# Side-chain swaps in a minibinder against a MazG domain

How does a small protein recognize a helical surface where greasy and charged side chains lie side by side? The site considered here mixes valines, alanines, a phenylalanine and a tryptophan with lysines and glutamates. Covering nonpolar groups is generally favorable, but taking water away from their charged neighbors has a cost.

The target is the NTP pyrophosphohydrolase MazG putative catalytic core domain-containing protein from Eggerthellaceae, and the sequence shown may be one domain of it.

Target sequence: MRVNVGTVRAFPGVLPDKAQAVKVVEEAAEVFSAWEQWSGVRDEGIRDMLVGELADCVTACANLAAALGVYDLARAVKEAEVRNEERGRYEE

The binder is an 80-residue minibinder that meets the site mainly through its helices 1 and 3.

Starting design: NKVFNGNREEKKEFVDILRFILEVIKSGLEDIDSKDLRKEYKKIEKEYNKIDEDSPEKKLLDVFHKLASLIKKVSKKLHQ

Computed backbone of the complex, before any changes:
């Protein structure tokens, strides 16, 4: 099964600095908070909120990539997939 | 124990994650001139030092929520 994460419109003027790296960690923490709420009450509205936080986390990662001059992560994502296959992560 | 199912190893891993978040906040604060945020950091650091993998799940999550709130403030200050 594959997941499409879409494409991200990067913010103007994003720098590859400490602020942007901290933002990635912030968004990951917010994903966990939303997951905790969803895991306690499994309803569609809370699920949609968790999906929104996932989108924010993807956005933060993509903005850091853009700040580094990287506008296409496809090769890096494929390389990560190869590493995960070698580690047996896709075996049933 | 809905998050960890009483699993001590999962709790230990979570305590380690809390430490990483604490260090990220500390690094961000090096670039911020705020007595209030440094005071908040030190208060949470003291609470973190009292928890471990044997602590109730609620105490681990309480520290996490405080760290998540603080990192959001730090991130906002670091952006223009």

Every structure and every effect on binding described here is computed by a predictive model rather than measured. Each step makes one or more swaps in the binder and is compared with the parent sequence, meaning the best design up to that point.

## Step 1: A68R

A68R, in helix 3, is predicted to be beneficial. The small alanine only grazes target A29 and S33. Arginine is long enough to lie against both and against target E30, with which it forms a salt bridge. Filling the space while pairing a charge plausibly explains the gain, and R68 enters the parent sequence.

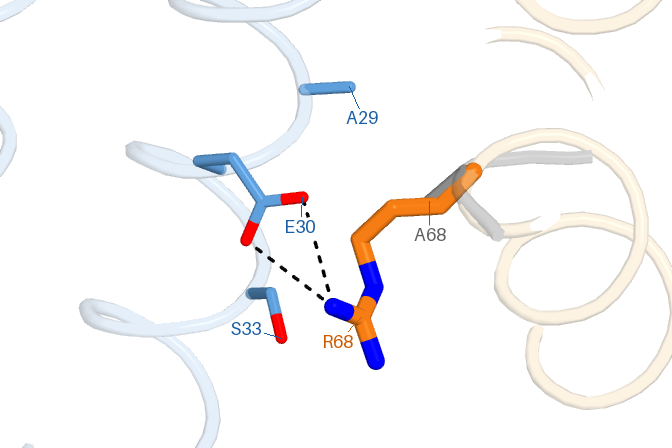
A68R beside target A29, E30 and S33, with the old side chain in gray, the new one in orange and target residues in blue. In every panel, a dashed line is a polar contact in that particular model; the text follows the consensus of the predictions, so the two can differ.

## Step 2: E30D, F64M and L78V

With E30D, F64M and L78V together, the design is far less likely to bind, by the model. In the parent sequence, the binder's own E30, in helix 1, forms a salt bridge with target K18. In helix 3, F64 covers target A29, F32 and S33, and L78 rests on target A19 and V22.

The model cannot place the variant reliably, so its contacts are unknown. All three replacements are smaller and may loosen the fit, but none can be blamed individually. They are discarded.

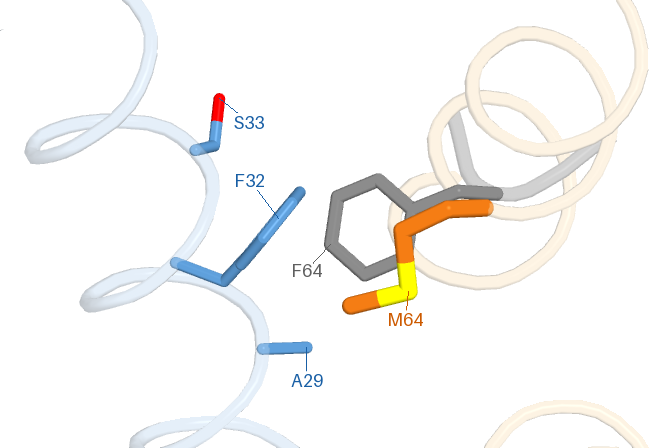
F64M with target A29, F32 and S33.

## Step 3: K59E

The charge reversal K59E is predicted to be neutral. Neither lysine nor glutamate at this helix 3 position keeps a contact with the target, which probably explains the indifference. The parent sequence retains K59.

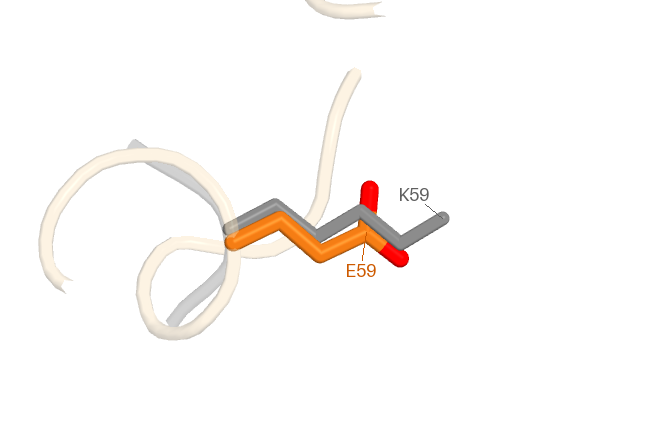
K59E, with no target residue near enough to draw.

## Step 4: F20Y, L61Q and I71L

Combining F20Y, L61Q and I71L is expected to give a much weaker binder. In helix 1, F20 touches target V25, whereas tyrosine finds no lasting partner. In helix 3, L61 lies against target F32 and E36, while glutamine only skims E36. Leucine at 71 keeps isoleucine's contacts with target V25 and E26 but loses V22, and binder K72 also leaves target E26.

Nonpolar contact thins in several places, a likely cause that cannot be assigned to one swap. None is kept.

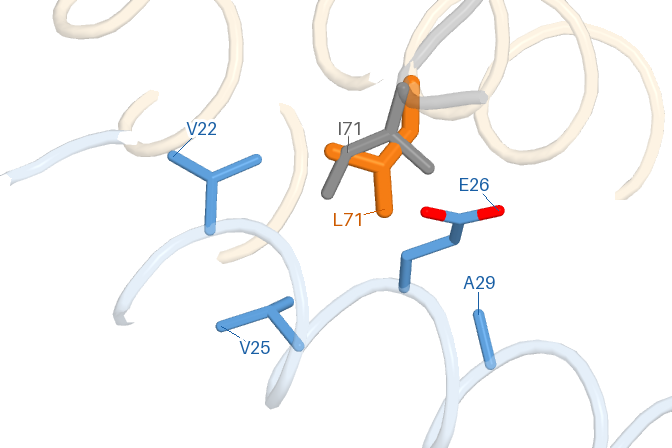
I71L with target V22, V25, E26 and A29.

## Step 5: I71K

I71K is predicted to be strongly deleterious. The isoleucine sits against target V22, V25 and E26, and the lysine variant has no dependable bound arrangement. Lysine might look like a partner for that glutamate, but it would also bring a charge up to two valines, which probably suit a branched hydrocarbon much better. I71 stays.

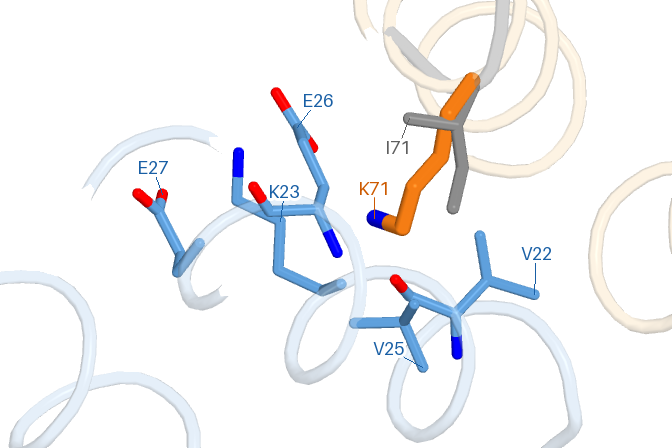
I71K, laid onto the earlier design's pose, with target V22, K23, V25, E26 and E27.

## Step 6: G28L

G28L, in helix 1, makes binding much less likely, by the model. Glycine hardly reaches target K18, while leucine contacts both K18 and V22. Elsewhere, however, binder F20 and V24 lose target V25, and binder S27 loses its backbone hydrogen bond to target K18.

The added bulk seems to act as a wedge, so a new contact has to be weighed against those it displaces. The parent sequence keeps glycine.

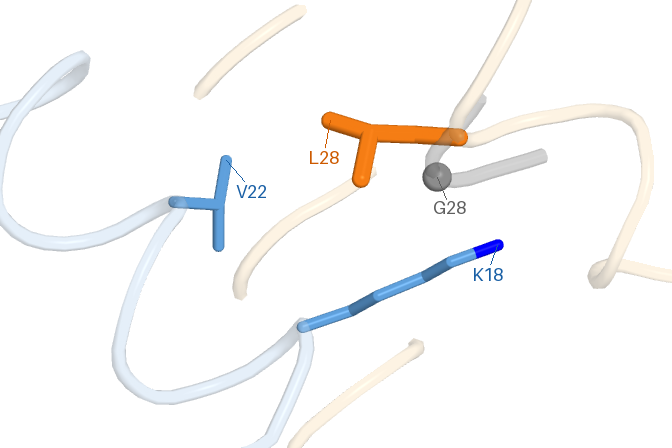
G28L with target K18 and V22.

## Step 7: E9D, S27F and K59E

The design carrying E9D, S27F and K59E is expected to be a stronger binder. In helix 1, S27 has a backbone hydrogen bond and a further hydrogen bond to target K18. Phenylalanine preserves the backbone bond and trades the other for packing against the lysine, whose long hydrocarbon stem can suit a ring.

Binder positions 9, in helix 1, and 59 make no persistent target contact before or after, and K59E alone is neutral in step 3. S27F is therefore a tempting explanation, but no variant isolates it. All three swaps are carried forward.

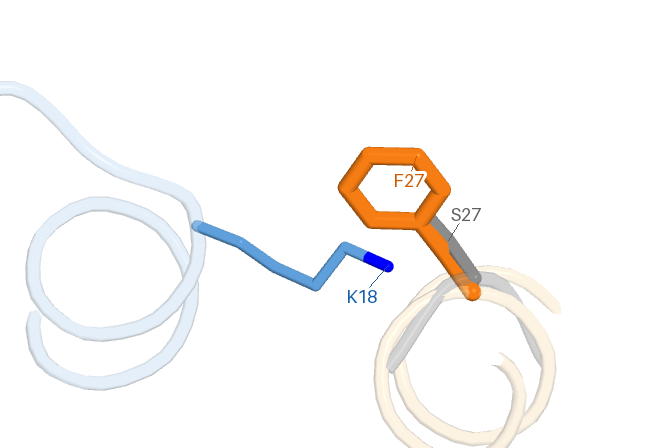
S27F with target K18.

## Step 8: F20Y

On its own, F20Y is predicted to be deleterious. As in step 4, the ring's contact with target V25 disappears, and here binder H79 also loses a hydrogen bond to target Q20. The added hydroxyl may be poorly accommodated next to a valine, whose side chain cannot hydrogen-bond. F20 remains.

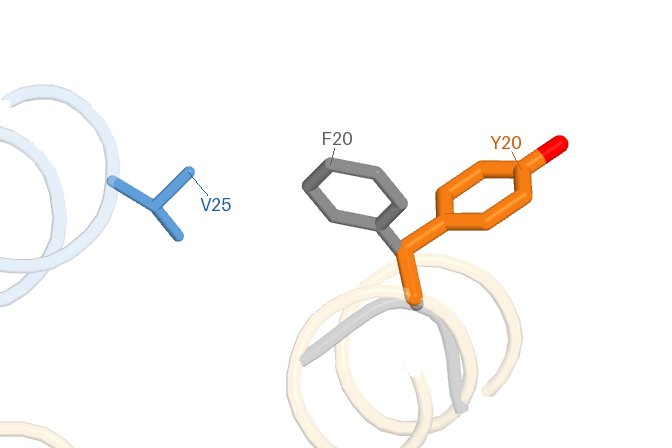
F20Y with target V25.

## Step 9: R68Y

After R68Y, the design is far less likely to bind, by the model. Tyrosine still covers target A29, E30 and S33, but it lacks arginine's salt bridge to that glutamate and its hydrogen bond to the serine. This suggests that filling the space is not enough. The swap is dropped.

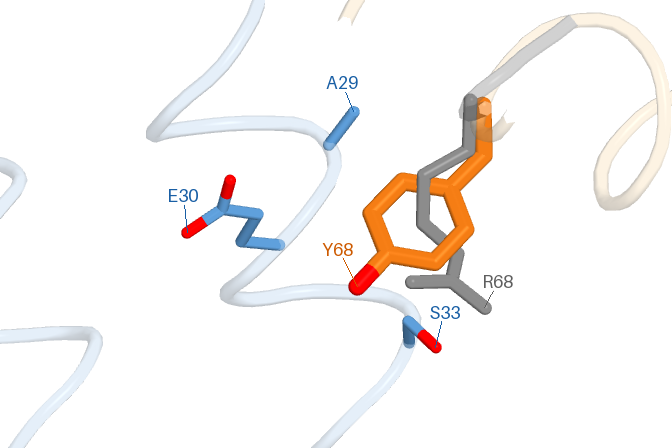
R68Y with target A29, E30 and S33.

## Step 10: E10L

E10L, in helix 1, is predicted to be beneficial. Neither side chain holds a contact with the target, so the contacts do not explain the gain. Leucine favors helices and might steady the binder's own fold, though that is conjecture. L10 joins the parent sequence.

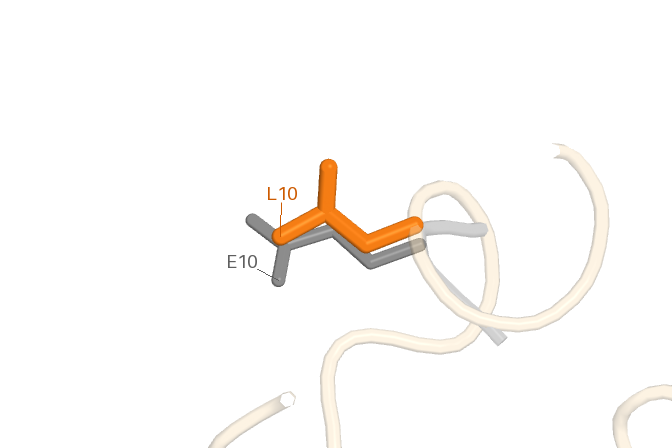
E10L, with no target residue close enough to show.

## Step 11: R68K

R68K leaves the design about as likely to bind, by the model. Like arginine, lysine lies along target A29, E30 and S33 and forms the salt bridge, and it also hydrogen-bonds to the serine. Taken with alanine and tyrosine, this points to a long, positively charged side chain as the useful feature. With no clear gain, R68 is retained.

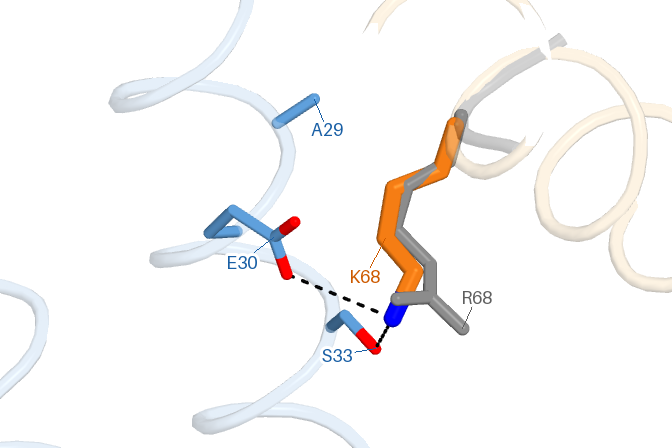
R68K with target A29, E30 and S33.

## Step 12: F14P, F27N and F64A

Together, F14P, F27N and F64A are expected to yield a far weaker binder. They remove three rings from the interface: F14 of helix 1 against target F32, F27 against target K18, and F64 across target A29, F32 and S33. The variant's position on the target is too uncertain to read contacts from.

Lost nonpolar surface could be responsible, as could proline's tendency to break a helix, and this step cannot separate them. The parent sequence is unchanged.

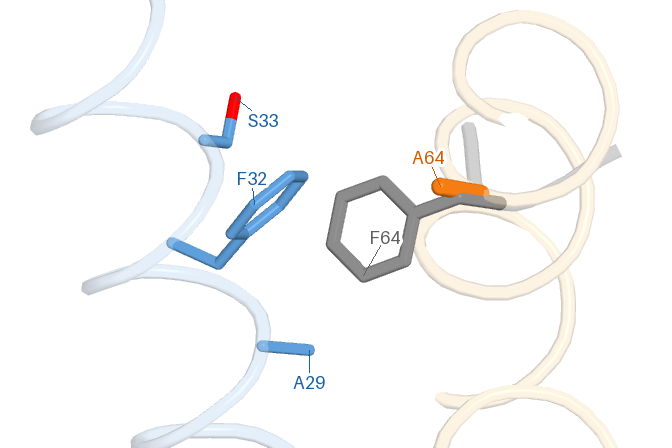
F64A with target A29, F32 and S33.

## Step 13: R68Y

R68Y, now in a parent sequence containing L10, is again predicted to be strongly deleterious. The ring touches the same target residues as arginine, but the salt bridge to target E30 is gone, and this time binder I71 also slips off target V22. The missing charge pair is common to both attempts, making it the likelier cause. Arginine stays.

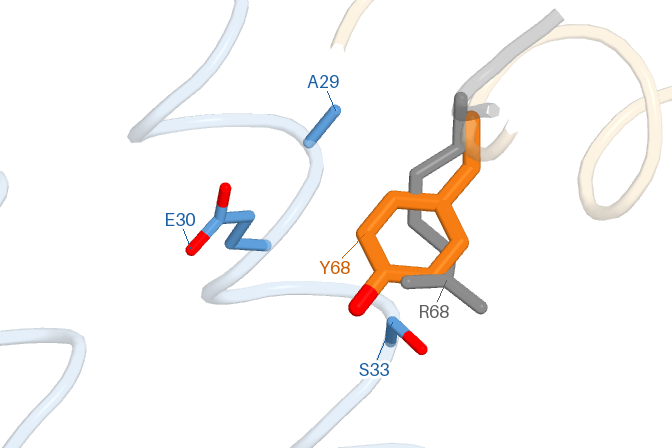
R68Y beside target A29, E30 and S33.

## Step 14: L61Q, F64Y and H79L

The combination of L61Q, F64Y and H79L, all in helix 3, is much less likely to bind, by the model. Q61 hydrogen-bonds to target E36 but gives up leucine's packing against F32 and E36. Y64 keeps target F32 and hydrogen-bonds to the backbone of target A29, but no longer nestles against A29 and S33. L79 retains target A19 while losing histidine's contact with K23 and hydrogen bond to Q20.

Binder I71 also loses target V22, and binder K72 and S75 both lose target E26. The helix appears to sit less well along its length, with no single swap identifiable as the cause. All three are set aside.

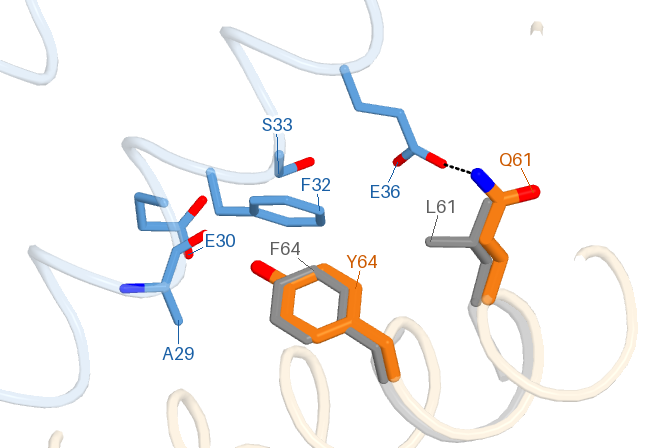
F64Y and L61Q with target A29, E30, F32, S33 and E36.

## Step 15: F14Y

F14Y is expected to make a much weaker binder. Both rings rest against target F32, so the contacts offer no explanation. One possibility is that the hydroxyl is shut away from water without a partner. F14 is kept.

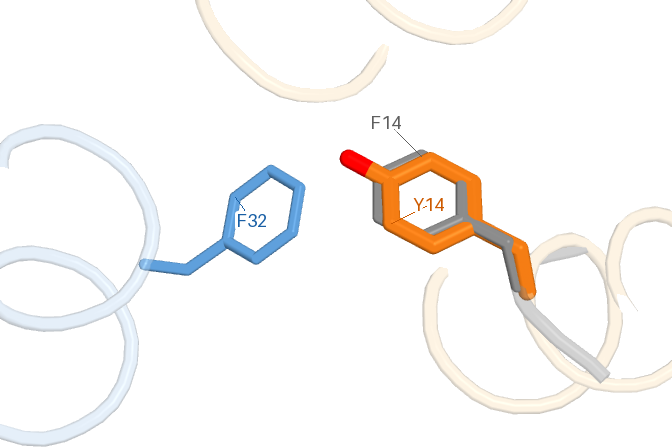
F14Y with target F32.

## Step 16: S75G

For S75G, in helix 3, the predicted effect is deleterious. Serine hydrogen-bonds to target E26, whereas glycine only brushes target V22 and E26. Losing that bond is a reasonable explanation, and glycine's flexibility may also weaken the helix. The parent sequence keeps S75.

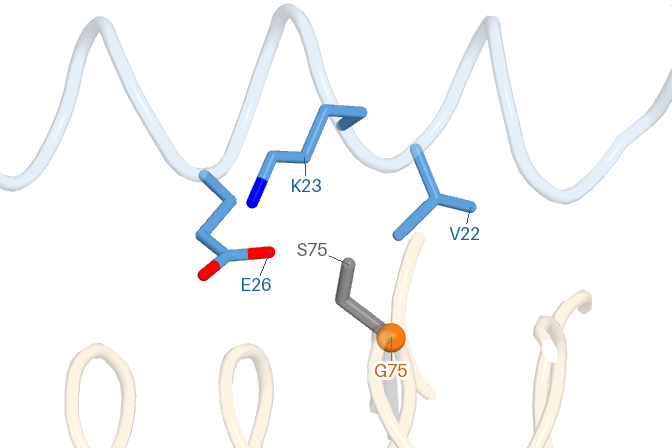
S75G with target V22, K23 and E26.

## Step 17: F64Y

F64Y alone makes the design far less likely to bind, by the model. Tyrosine maintains phenylalanine's contacts with target A29, F32 and S33 and even adds a hydrogen bond to the A29 backbone, so lost contacts cannot account for the result. Perhaps burying the hydroxyl costs more than the bond returns. The swap is not adopted.

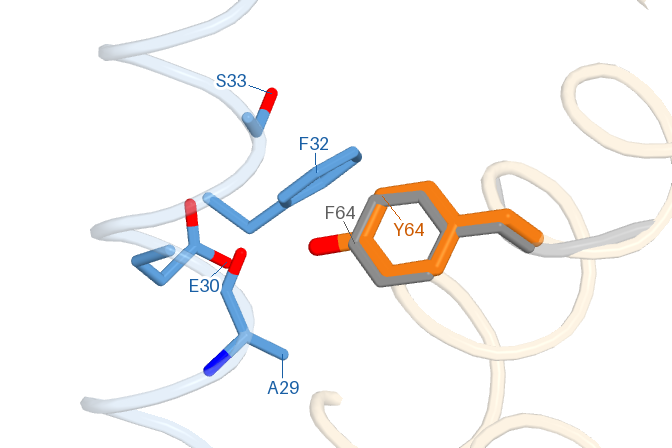
F64Y with target A29, E30, F32 and S33.

## Step 18: D31E

With D31E in helix 1, the design is expected to be a weaker binder. Both acids lie against target K18 and form a salt bridge with it, leaving the difference unexplained by contacts. Glutamate's extra methylene may make the same pairing more strained or harder to hold still. D31 remains.

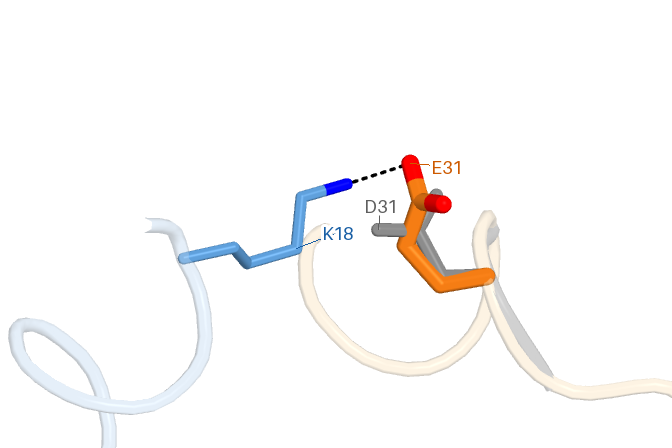
D31E with target K18.

## Step 19: L61N

L61N is predicted to be strongly deleterious. Leucine's packing against target F32 and E36 gives way to a hydrogen bond with E36. Both earlier designs with glutamine here also lose this position's contact with target F32, although they carry other swaps. The single swap supports the inference that a polar bond cannot replace nonpolar cover of that ring. L61 stays.

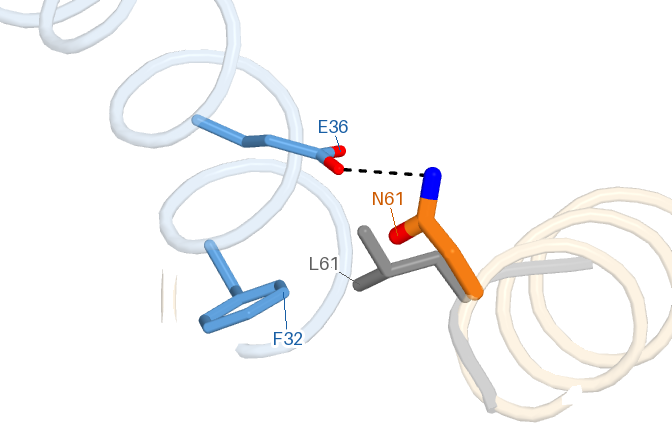
L61N with target F32 and E36.

## The resulting design

The best design overall comes from step 10 and carries E9D, E10L, S27F, K59E and A68R. By the model, it is far more likely to bind than the starting design, and its interface is predicted with confidence.

Final sequence: NKVFNGNRDLKKEFVDILRFILEVIKFGLEDIDSKDLRKEYKKIEKEYNKIDEDSPEKELLDVFHKLRSLIKKVSKKLHQ

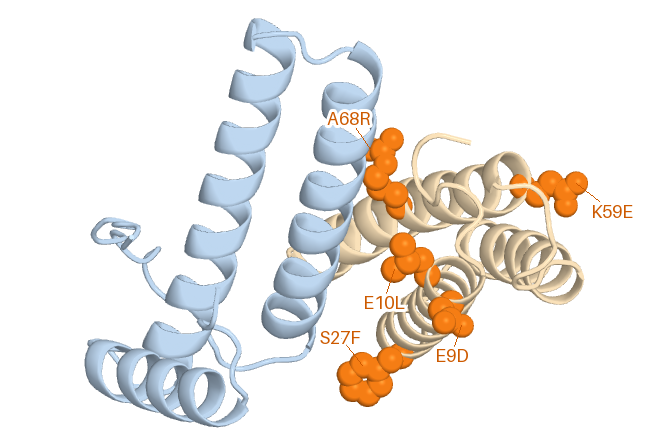
The whole final complex, with the target in pale blue, the binder in pale orange and side chains that differ from the start as orange spheres.

## What this target wants from a binder

The predictions favor nonpolar side chains over the target's nonpolar patches. Around target F32, that means phenylalanines at binder positions 14 and 64 and leucine at 61. Over target V22 and V25, it means binder F20 and I71, accompanied by V24 and L78, whose individual importance is untested.

They also favor partners for the target's charges. Binder position 68 does best with arginine or lysine opposite target E30, and position 75 prefers serine to glycine opposite target E26. Target K18 is met by binder F27 and the acids at 30 and 31, with aspartate preferred to glutamate at 31. Away from the contacts, leucine is favored at binder position 10, for reasons that remain unclear.

The swaps to avoid, by the model, are tyrosine at binder positions 14, 20, 64 or 68, a polar amide at 61, lysine at 71, and a bulky residue such as leucine at 28. At this site, an added hydrogen bond or contact is not predicted to make up for disturbing the nonpolar fit.